Scientist: The target is a DUF433 domain-containing protein from Planctomycetia.

Target sequence: MSTIVKYPHLSIDADGTARIDGTRYKVIHLAGEHYHYGWSAEEILRQHPDLRPEQVYAALTYFYDHHESMVGAMSEAADVARREAAKQPISRADLMKRRMNREP

Starting minibinder sequence: QKELLEILIDIAEVLKDESKDEDIIMELEFVERSIAHAAKQLKKMSDEEIEDFADEQVNFFLKYAGKIDKEKAAQ

The predicted pose of the binder on its target:
């Protein structure tokens, strides 16, 4: 048994996805707001009032412990979306139809 | 008149209304927040950066629309 790294306030899904425990928030989403927008933990808390400070700091701790892999995963998510979008029988025009057909 | 980013937000809202999967809804909410942030940063973005950003969000929309349609068909 090697080192077990436990992250308070986080849970890891079977596929390796880190989430804030008890919520639907993925760590990579909060990490992206920090990394791309330059938001501090305090700004993230202001934008996500349902989160507690210990949850946000846990997410950022996880991000910095796994910095290279998480930044890579952010880029990979966009590539995966592009590839999966290309397989769908749904076009950009179909999305516009759904928008136009939406009832207020 | 709606700007490109406002149209993208509308699409996110339509797709959220079509889904019953909480994970898909949360992903679409994240995309929607990303678009709202980009709208605040337009002065700092080139036309090419804005187009690339929009194309990326459309890819997420097509991916999730496909998952939603499969979800409905699997009923």
């Amino acid at each position: 048994m090697s080192t077990i790294v436990k992250y308070p306030h986080l849970s890891i899904d079977a596929d390796g996805t880190a989430r804030i425990d008890g919520t639907r928030y993925k760590v990579i989403h909060l990490a992206g707001e920090h990394y791309h927008y330059g938001w501090s933990a305090e700004e993230i808390l202001r934008q996500h009032p349902d989160l507690r400070p210990e949850q946000v700091y846990a997410a950022l701790t996880y991000f910095y412990d796994h910095h290279e892999s998480m930044v890579g995963a952010m880029s990979e998510a966009a590539d995966v979306a592009r590839r999966e979008a290309a397989k769908q029988p749904i076009s950009r025009a179909d999305l516009m139809k759904r928008r136009m057909n939406r009832e207020p | 008149q709606k700007e490109l980013l406002e149209i993208l937000i509308d699409i996110a809202e339509v797709l959220k209304d079509e889904s019953k999967d909480e994970d898909i809804i949360m992903e679409l909410e994240f995309v929607e927040r990303s678009i709202a942030h980009a709208a605040k940063q337009l002065k700092k973005m080139s036309d090419e950066e804005i187009e690339d950003f929009a194309d990326e969000q459309v890819n997420f929309f097509l991916k999730y629309a496909g998952k939603i349609d499969k979800e409905k068909a699997a009923q």

Colleague: All structures, and all gains, losses and ties in binding, are computed rather than measured.

Scientist: The first trial changes the binder from V to H at position 14 and N to W at position 59. Beneficial, detrimental or neutral?

Colleague: Detrimental, by prediction. H14 adds a hydrogen bond to the target's R98 backbone, and W59 still meets target A81, R82 and A85. Elsewhere, binder R33 loses its salt bridge to target E33, so the bulkier side chains may shift the fit.

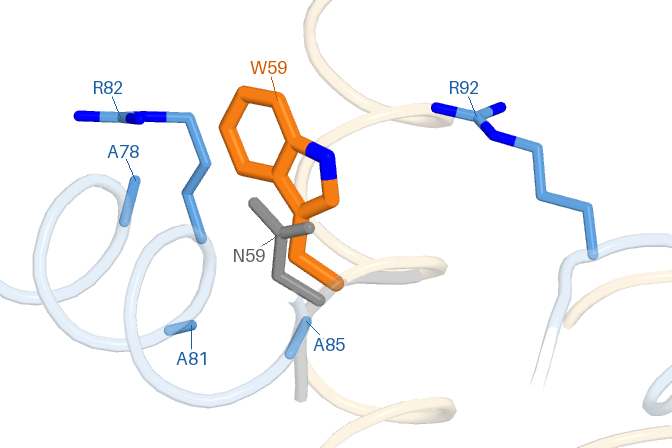
N to W at position 59 near target A81, R82 and A85, with the old side chain gray, the new one orange and target residues blue. Dashes in these pictures mark polar contacts in a single prediction; the text goes by what most predictions agree on, which may be fewer bonds.

Scientist: Do F to M at position 60 and G to N at position 66 strengthen or weaken the complex?

Colleague: They are predicted to weaken it greatly. The parent's F60 covers target A77, A78 and A81, small residues that suit a flat ring, while G66 grazes target Q88 and I90. The variant cannot be placed reliably, so its contacts offer no explanation.

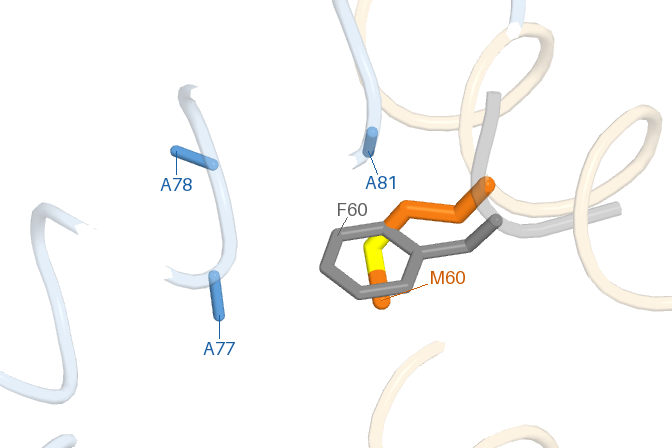
F to M at position 60, with target A77, A78 and A81.

Scientist: With E to W at position 18 and H to G at position 37, would binding be weaker or stronger?

Colleague: Weaker, the prediction says. Position 18 gives up its salt bridge to target R98, and glycine has no ring to rest against target Y37 and W39. Either loss could matter.

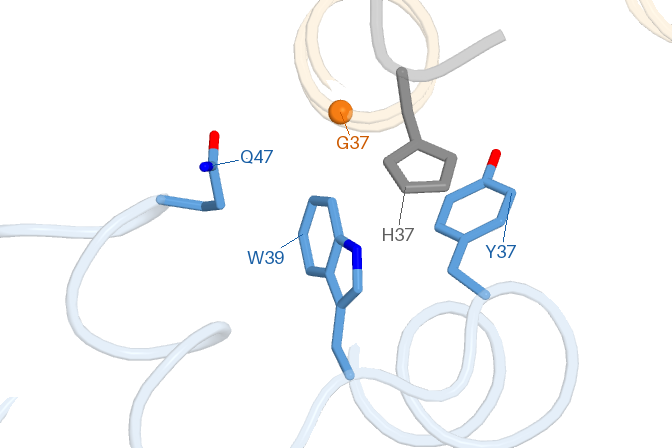
H to G at position 37, with target Y37, W39 and Q47.

Scientist: Do I to V at position 11 and M to A at position 26 make a better binder?

Colleague: Yes, a better predicted binder, and it becomes the parent. V11 keeps target R99 but leaves L95, and A26 still touches target R24. Binder I25 now reaches R24 too, and binder D23 gains a salt bridge to target K26. Less bulk may let the second helix settle closer.

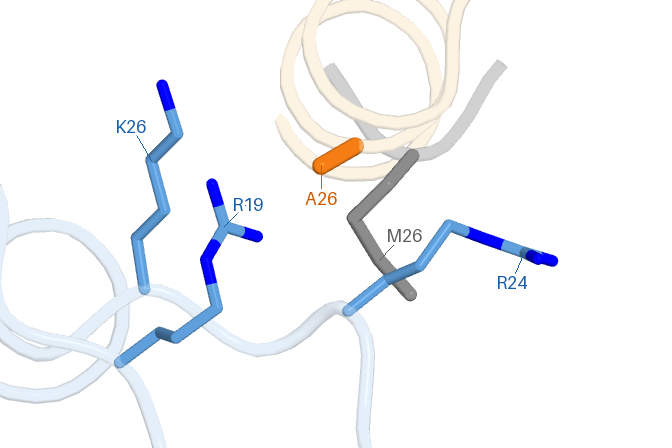
M to A at position 26, with target R19, R24 and K26.

Scientist: Evaluate E to G at position 27 with E to I at position 56: better, worse or equivalent?

Colleague: Worse, as modelled. Binder E27 forms a salt bridge with target K26 and a hydrogen bond with H29, and glycine makes neither. I56 keeps the contact with target A78. That suggests position 27 is responsible, though the trial cannot separate them.

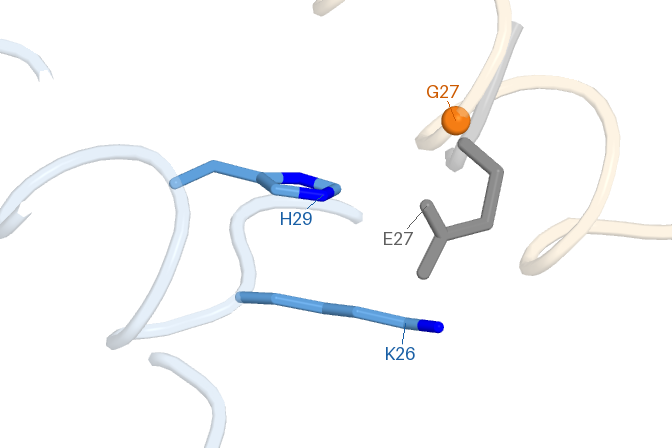
E to G at position 27, with target K26 and H29.

Scientist: Which label fits D to L at position 10 with E to D at position 27?

Colleague: Neutral, by prediction. L10 touches target R99 without the former salt bridge. The shorter D27 loses target H29 but still pairs with K26, so charge may count more than reach there. The parent stays.

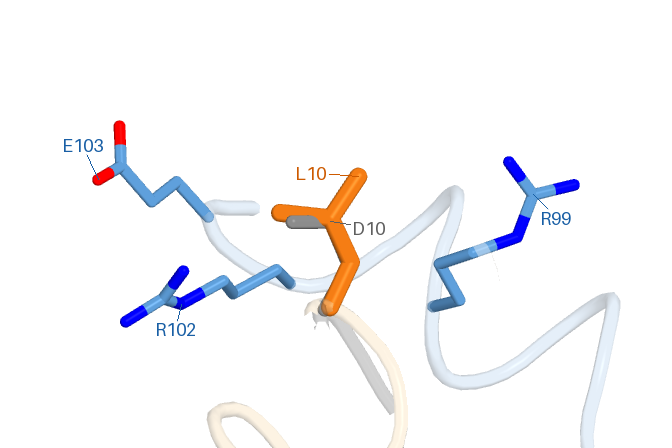
D to L at position 10, with target R99, R102 and E103.

Scientist: Do F to H at position 30 and K to S at position 43 strengthen or weaken the complex?

Colleague: They strengthen the modelled complex, and both are carried forward. Binder H30 lies against target H29 as phenylalanine does, and neither residue at position 43 holds a lasting target contact. A smaller, polar ring may suit this polar patch, but the contacts do not explain the gain.

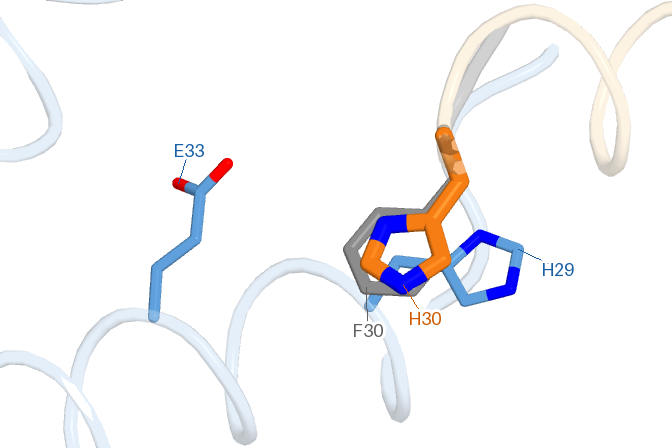
F to H at position 30, with target H29 and E33.

Scientist: Would D to E at position 10 and K to V at position 63 bind more weakly or strongly than this parent?

Colleague: Probably neither; the predictions are roughly equal. E10 preserves the salt bridge to target R99. V63 keeps target A81 and E84 and adds A85, without evident benefit. Neither is kept.

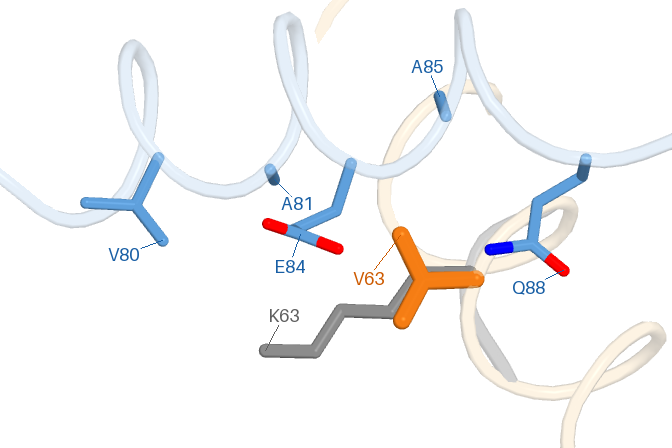
K to V at position 63, with target A81, E84 and A85.

Scientist: Is the version with E to D at position 27 and S to A at position 34 a better binder?

Colleague: No, it is predicted to be on par, so the parent stands. D27 again holds target K26. Serine and alanine at position 34 both only brush target Y37, so the hydroxyl probably contributes little.

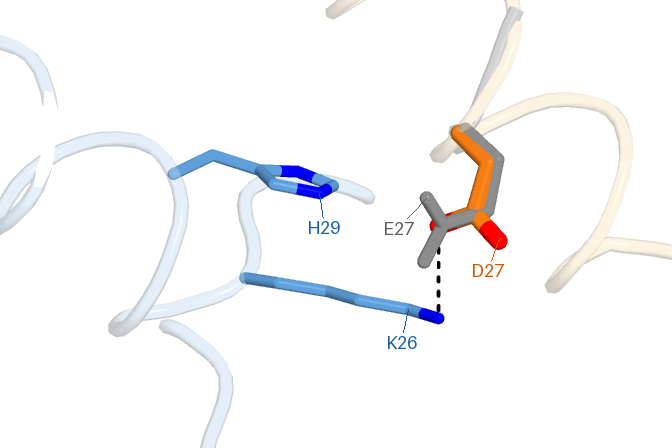
E to D at position 27, with target K26 and H29.

Scientist: How do you rate E to D at position 27 with F to L at position 61?

Colleague: Equivalent in the predictions, and not adopted. D27 retains its salt bridge, and leucine takes over the ring's hydrophobic contact with target L95. Binder D10 loses its bridge to target R99, perhaps offset by new packing along the first helix.

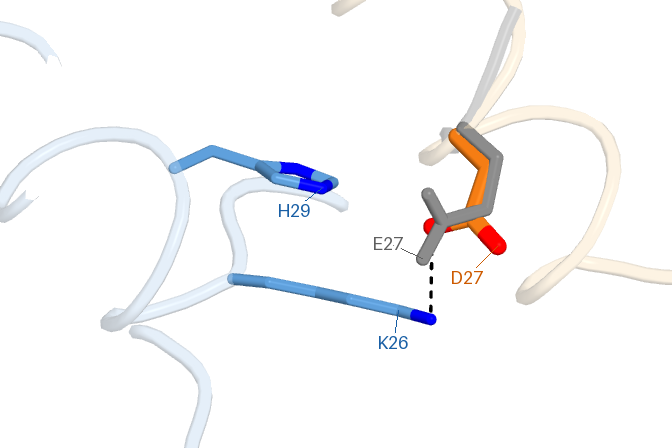
E to D at position 27, beside target K26 and H29.

Scientist: Are I to E at position 7 and K to V at position 63 beneficial, detrimental or neutral?

Colleague: Neutral, as computed, leaving the parent unchanged. Position 7 lets go of target M96 but stays against R99, though the new acid forms no salt bridge. V63 again adds target A85.

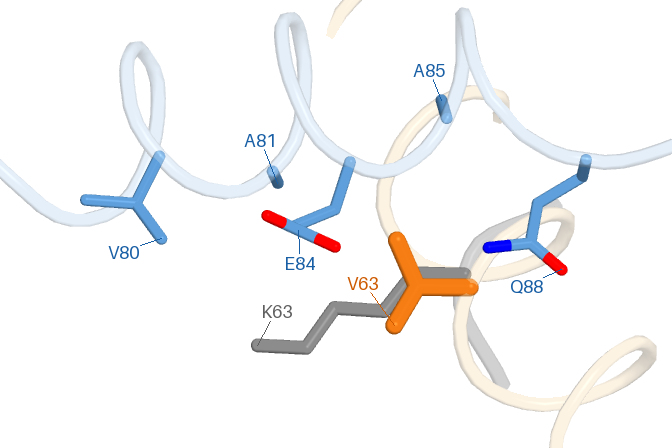
K to V at position 63, beside target A81, E84 and A85.

Scientist: Do E to D at position 13 and L to R at position 62 tighten or loosen the complex?

Colleague: Neither, by prediction, so the parent remains. Both acids at position 13 only skim target R102. Binder L62 nestles among target A85, I90, S91 and L95. Arginine drops the last two but hydrogen bonds to the backbones of A85 and I90 while still packing against them, which may compensate.

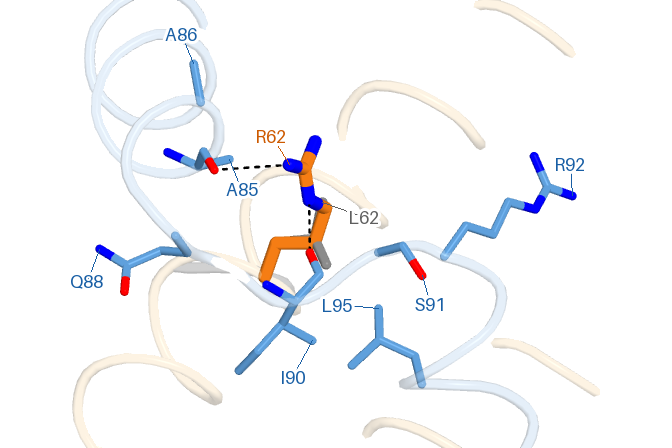
L to R at position 62, with target A85, I90, S91 and L95.

Scientist: Would A to W at position 26 with F to L at position 61 be weaker or stronger?

Colleague: Much weaker, in the prediction. W26 reaches target Y25 as well as R24, but binder I25 leaves R24 and binder D23 loses its bridge to target K26. L61 still meets target L95 and is tolerated in an earlier trial, so crowding by tryptophan is the likelier cause.

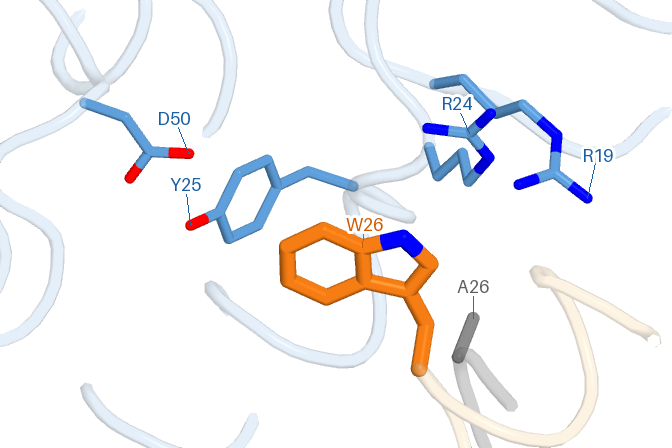
A to W at position 26, with target R19, R24 and Y25.

Scientist: Do E to S at position 27 and E to Q at position 56 improve on the parent?

Colleague: No, predicted binding is far poorer. Short, uncharged S27 loses the salt bridge to target K26 and the hydrogen bond to H29, while Q56 stays on target A78. Both substitutions remove negative charge, which may hurt against such a basic surface.

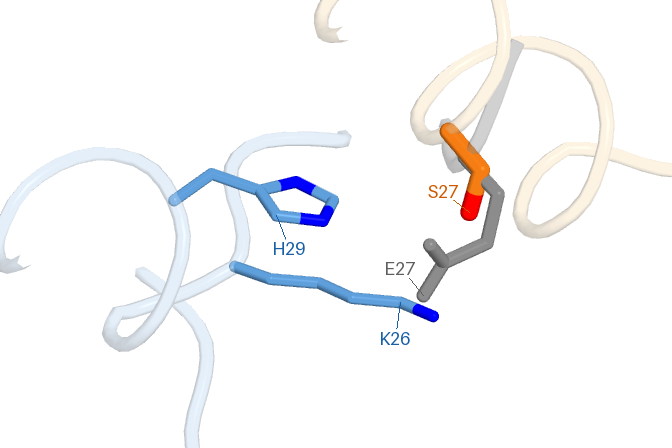
E to S at position 27, with target K26 and H29.

Scientist: Evaluate H to M at position 37 with E to Y at position 56.

Colleague: A far worse binder, as modelled. M37 still touches target Y37 and W39. Y56 spreads from target A78 onto A77, which binder F60 loses. Tyrosine may displace that ring, or methionine may replace histidine poorly, but these small contact changes hardly explain so large a drop.

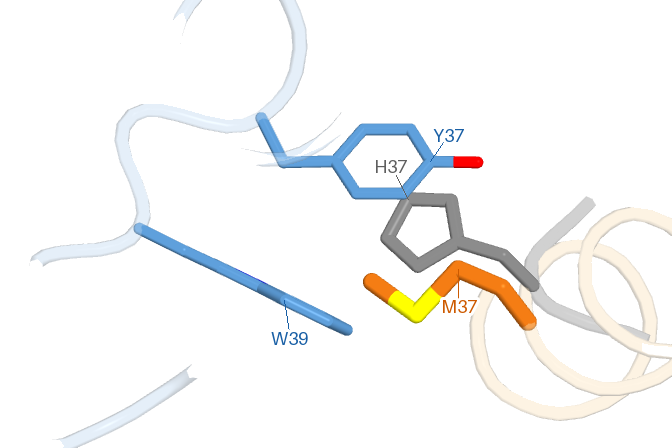
H to M at position 37, with target Y37 and W39.

Scientist: What label would you give I to E at position 25 with L to Q at position 62?

Colleague: Detrimental, by prediction. E25 gains a salt bridge to target R24 as binder E22 loses its own, so the acids may simply compete. Q62 keeps target A85 and hydrogen bonds to the I90 backbone, but gives up packing on I90, S91 and L95.

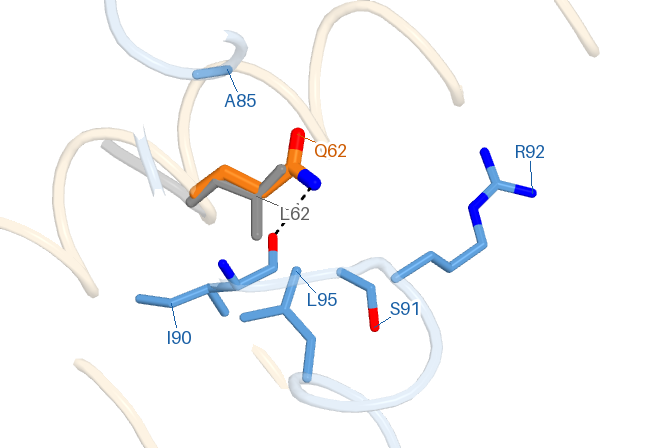
L to Q at position 62, with target A85, I90, S91 and L95.

Scientist: Do A to M at position 26 and S to K at position 43 strengthen or weaken the complex?

Colleague: They are expected to weaken it. K43 makes no stable target contact. M26 still touches target R24, but, as with tryptophan, binder I25 loses R24 and binder D23 loses target K26. This again suggests that bulk at position 26 holds its neighbours away.

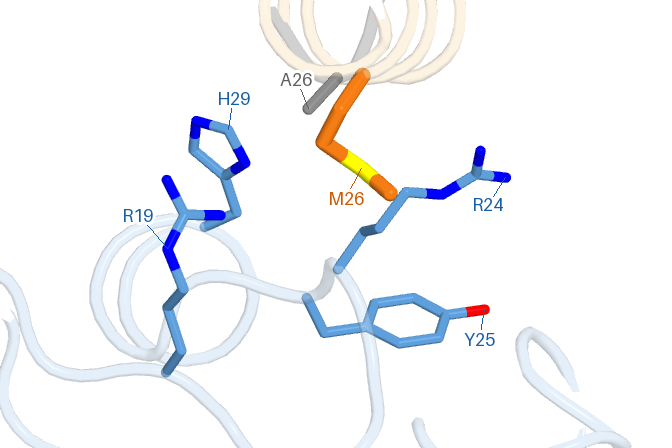
A to M at position 26, with target R19, R24, Y25 and H29.

Scientist: Which design is best overall?

Colleague: The one carrying I to V at position 11, M to A at position 26, F to H at position 30 and K to S at position 43. It is predicted to bind far better than the start, with a confidently modelled interface.

Final sequence: QKELLEILIDVAEVLKDESKDEDIIAELEHVERSIAHAAKQLSKMSDEEIEDFADEQVNFFLKYAGKIDKEKAAQ

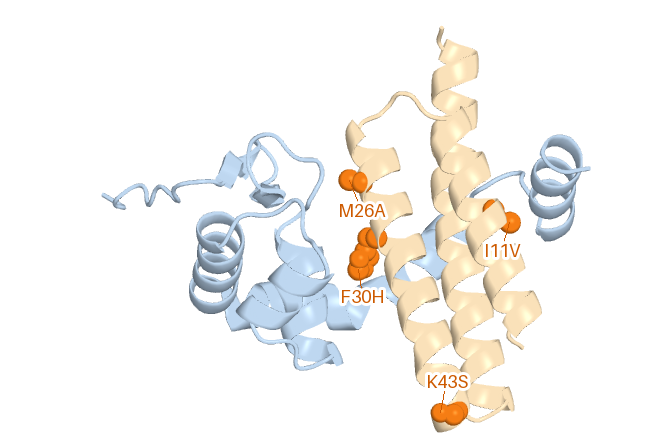
The final complex, with the target pale blue, the binder pale orange and side chains that differ from the start as orange spheres.

Scientist: What does this target want from a binder?

Colleague: The predictions favor acids facing its basic residues: binder D17 at target R102, E18 and D69 at R98, E22 and E29 at R24, D55 at R92, and D23 and E27 at K26. Binder position 27 accepts either acid, while the charge at position 10 looks dispensable.

They also favor a small residue at binder position 26 beside hydrophobic I25. The best design sets binder H30 against target H29, H37 against target Y37 and W39, and F60 on target A77 and A81. Binder position 61 accepts phenylalanine or leucine, and position 62 leucine or arginine, both of which pack on target I90.

They disfavor bulk at binder position 26, removing the acids at positions 27 and 56, and replacing the rings at positions 37 and 60. Since every trial pairs two substitutions, each of these preferences remains an inference.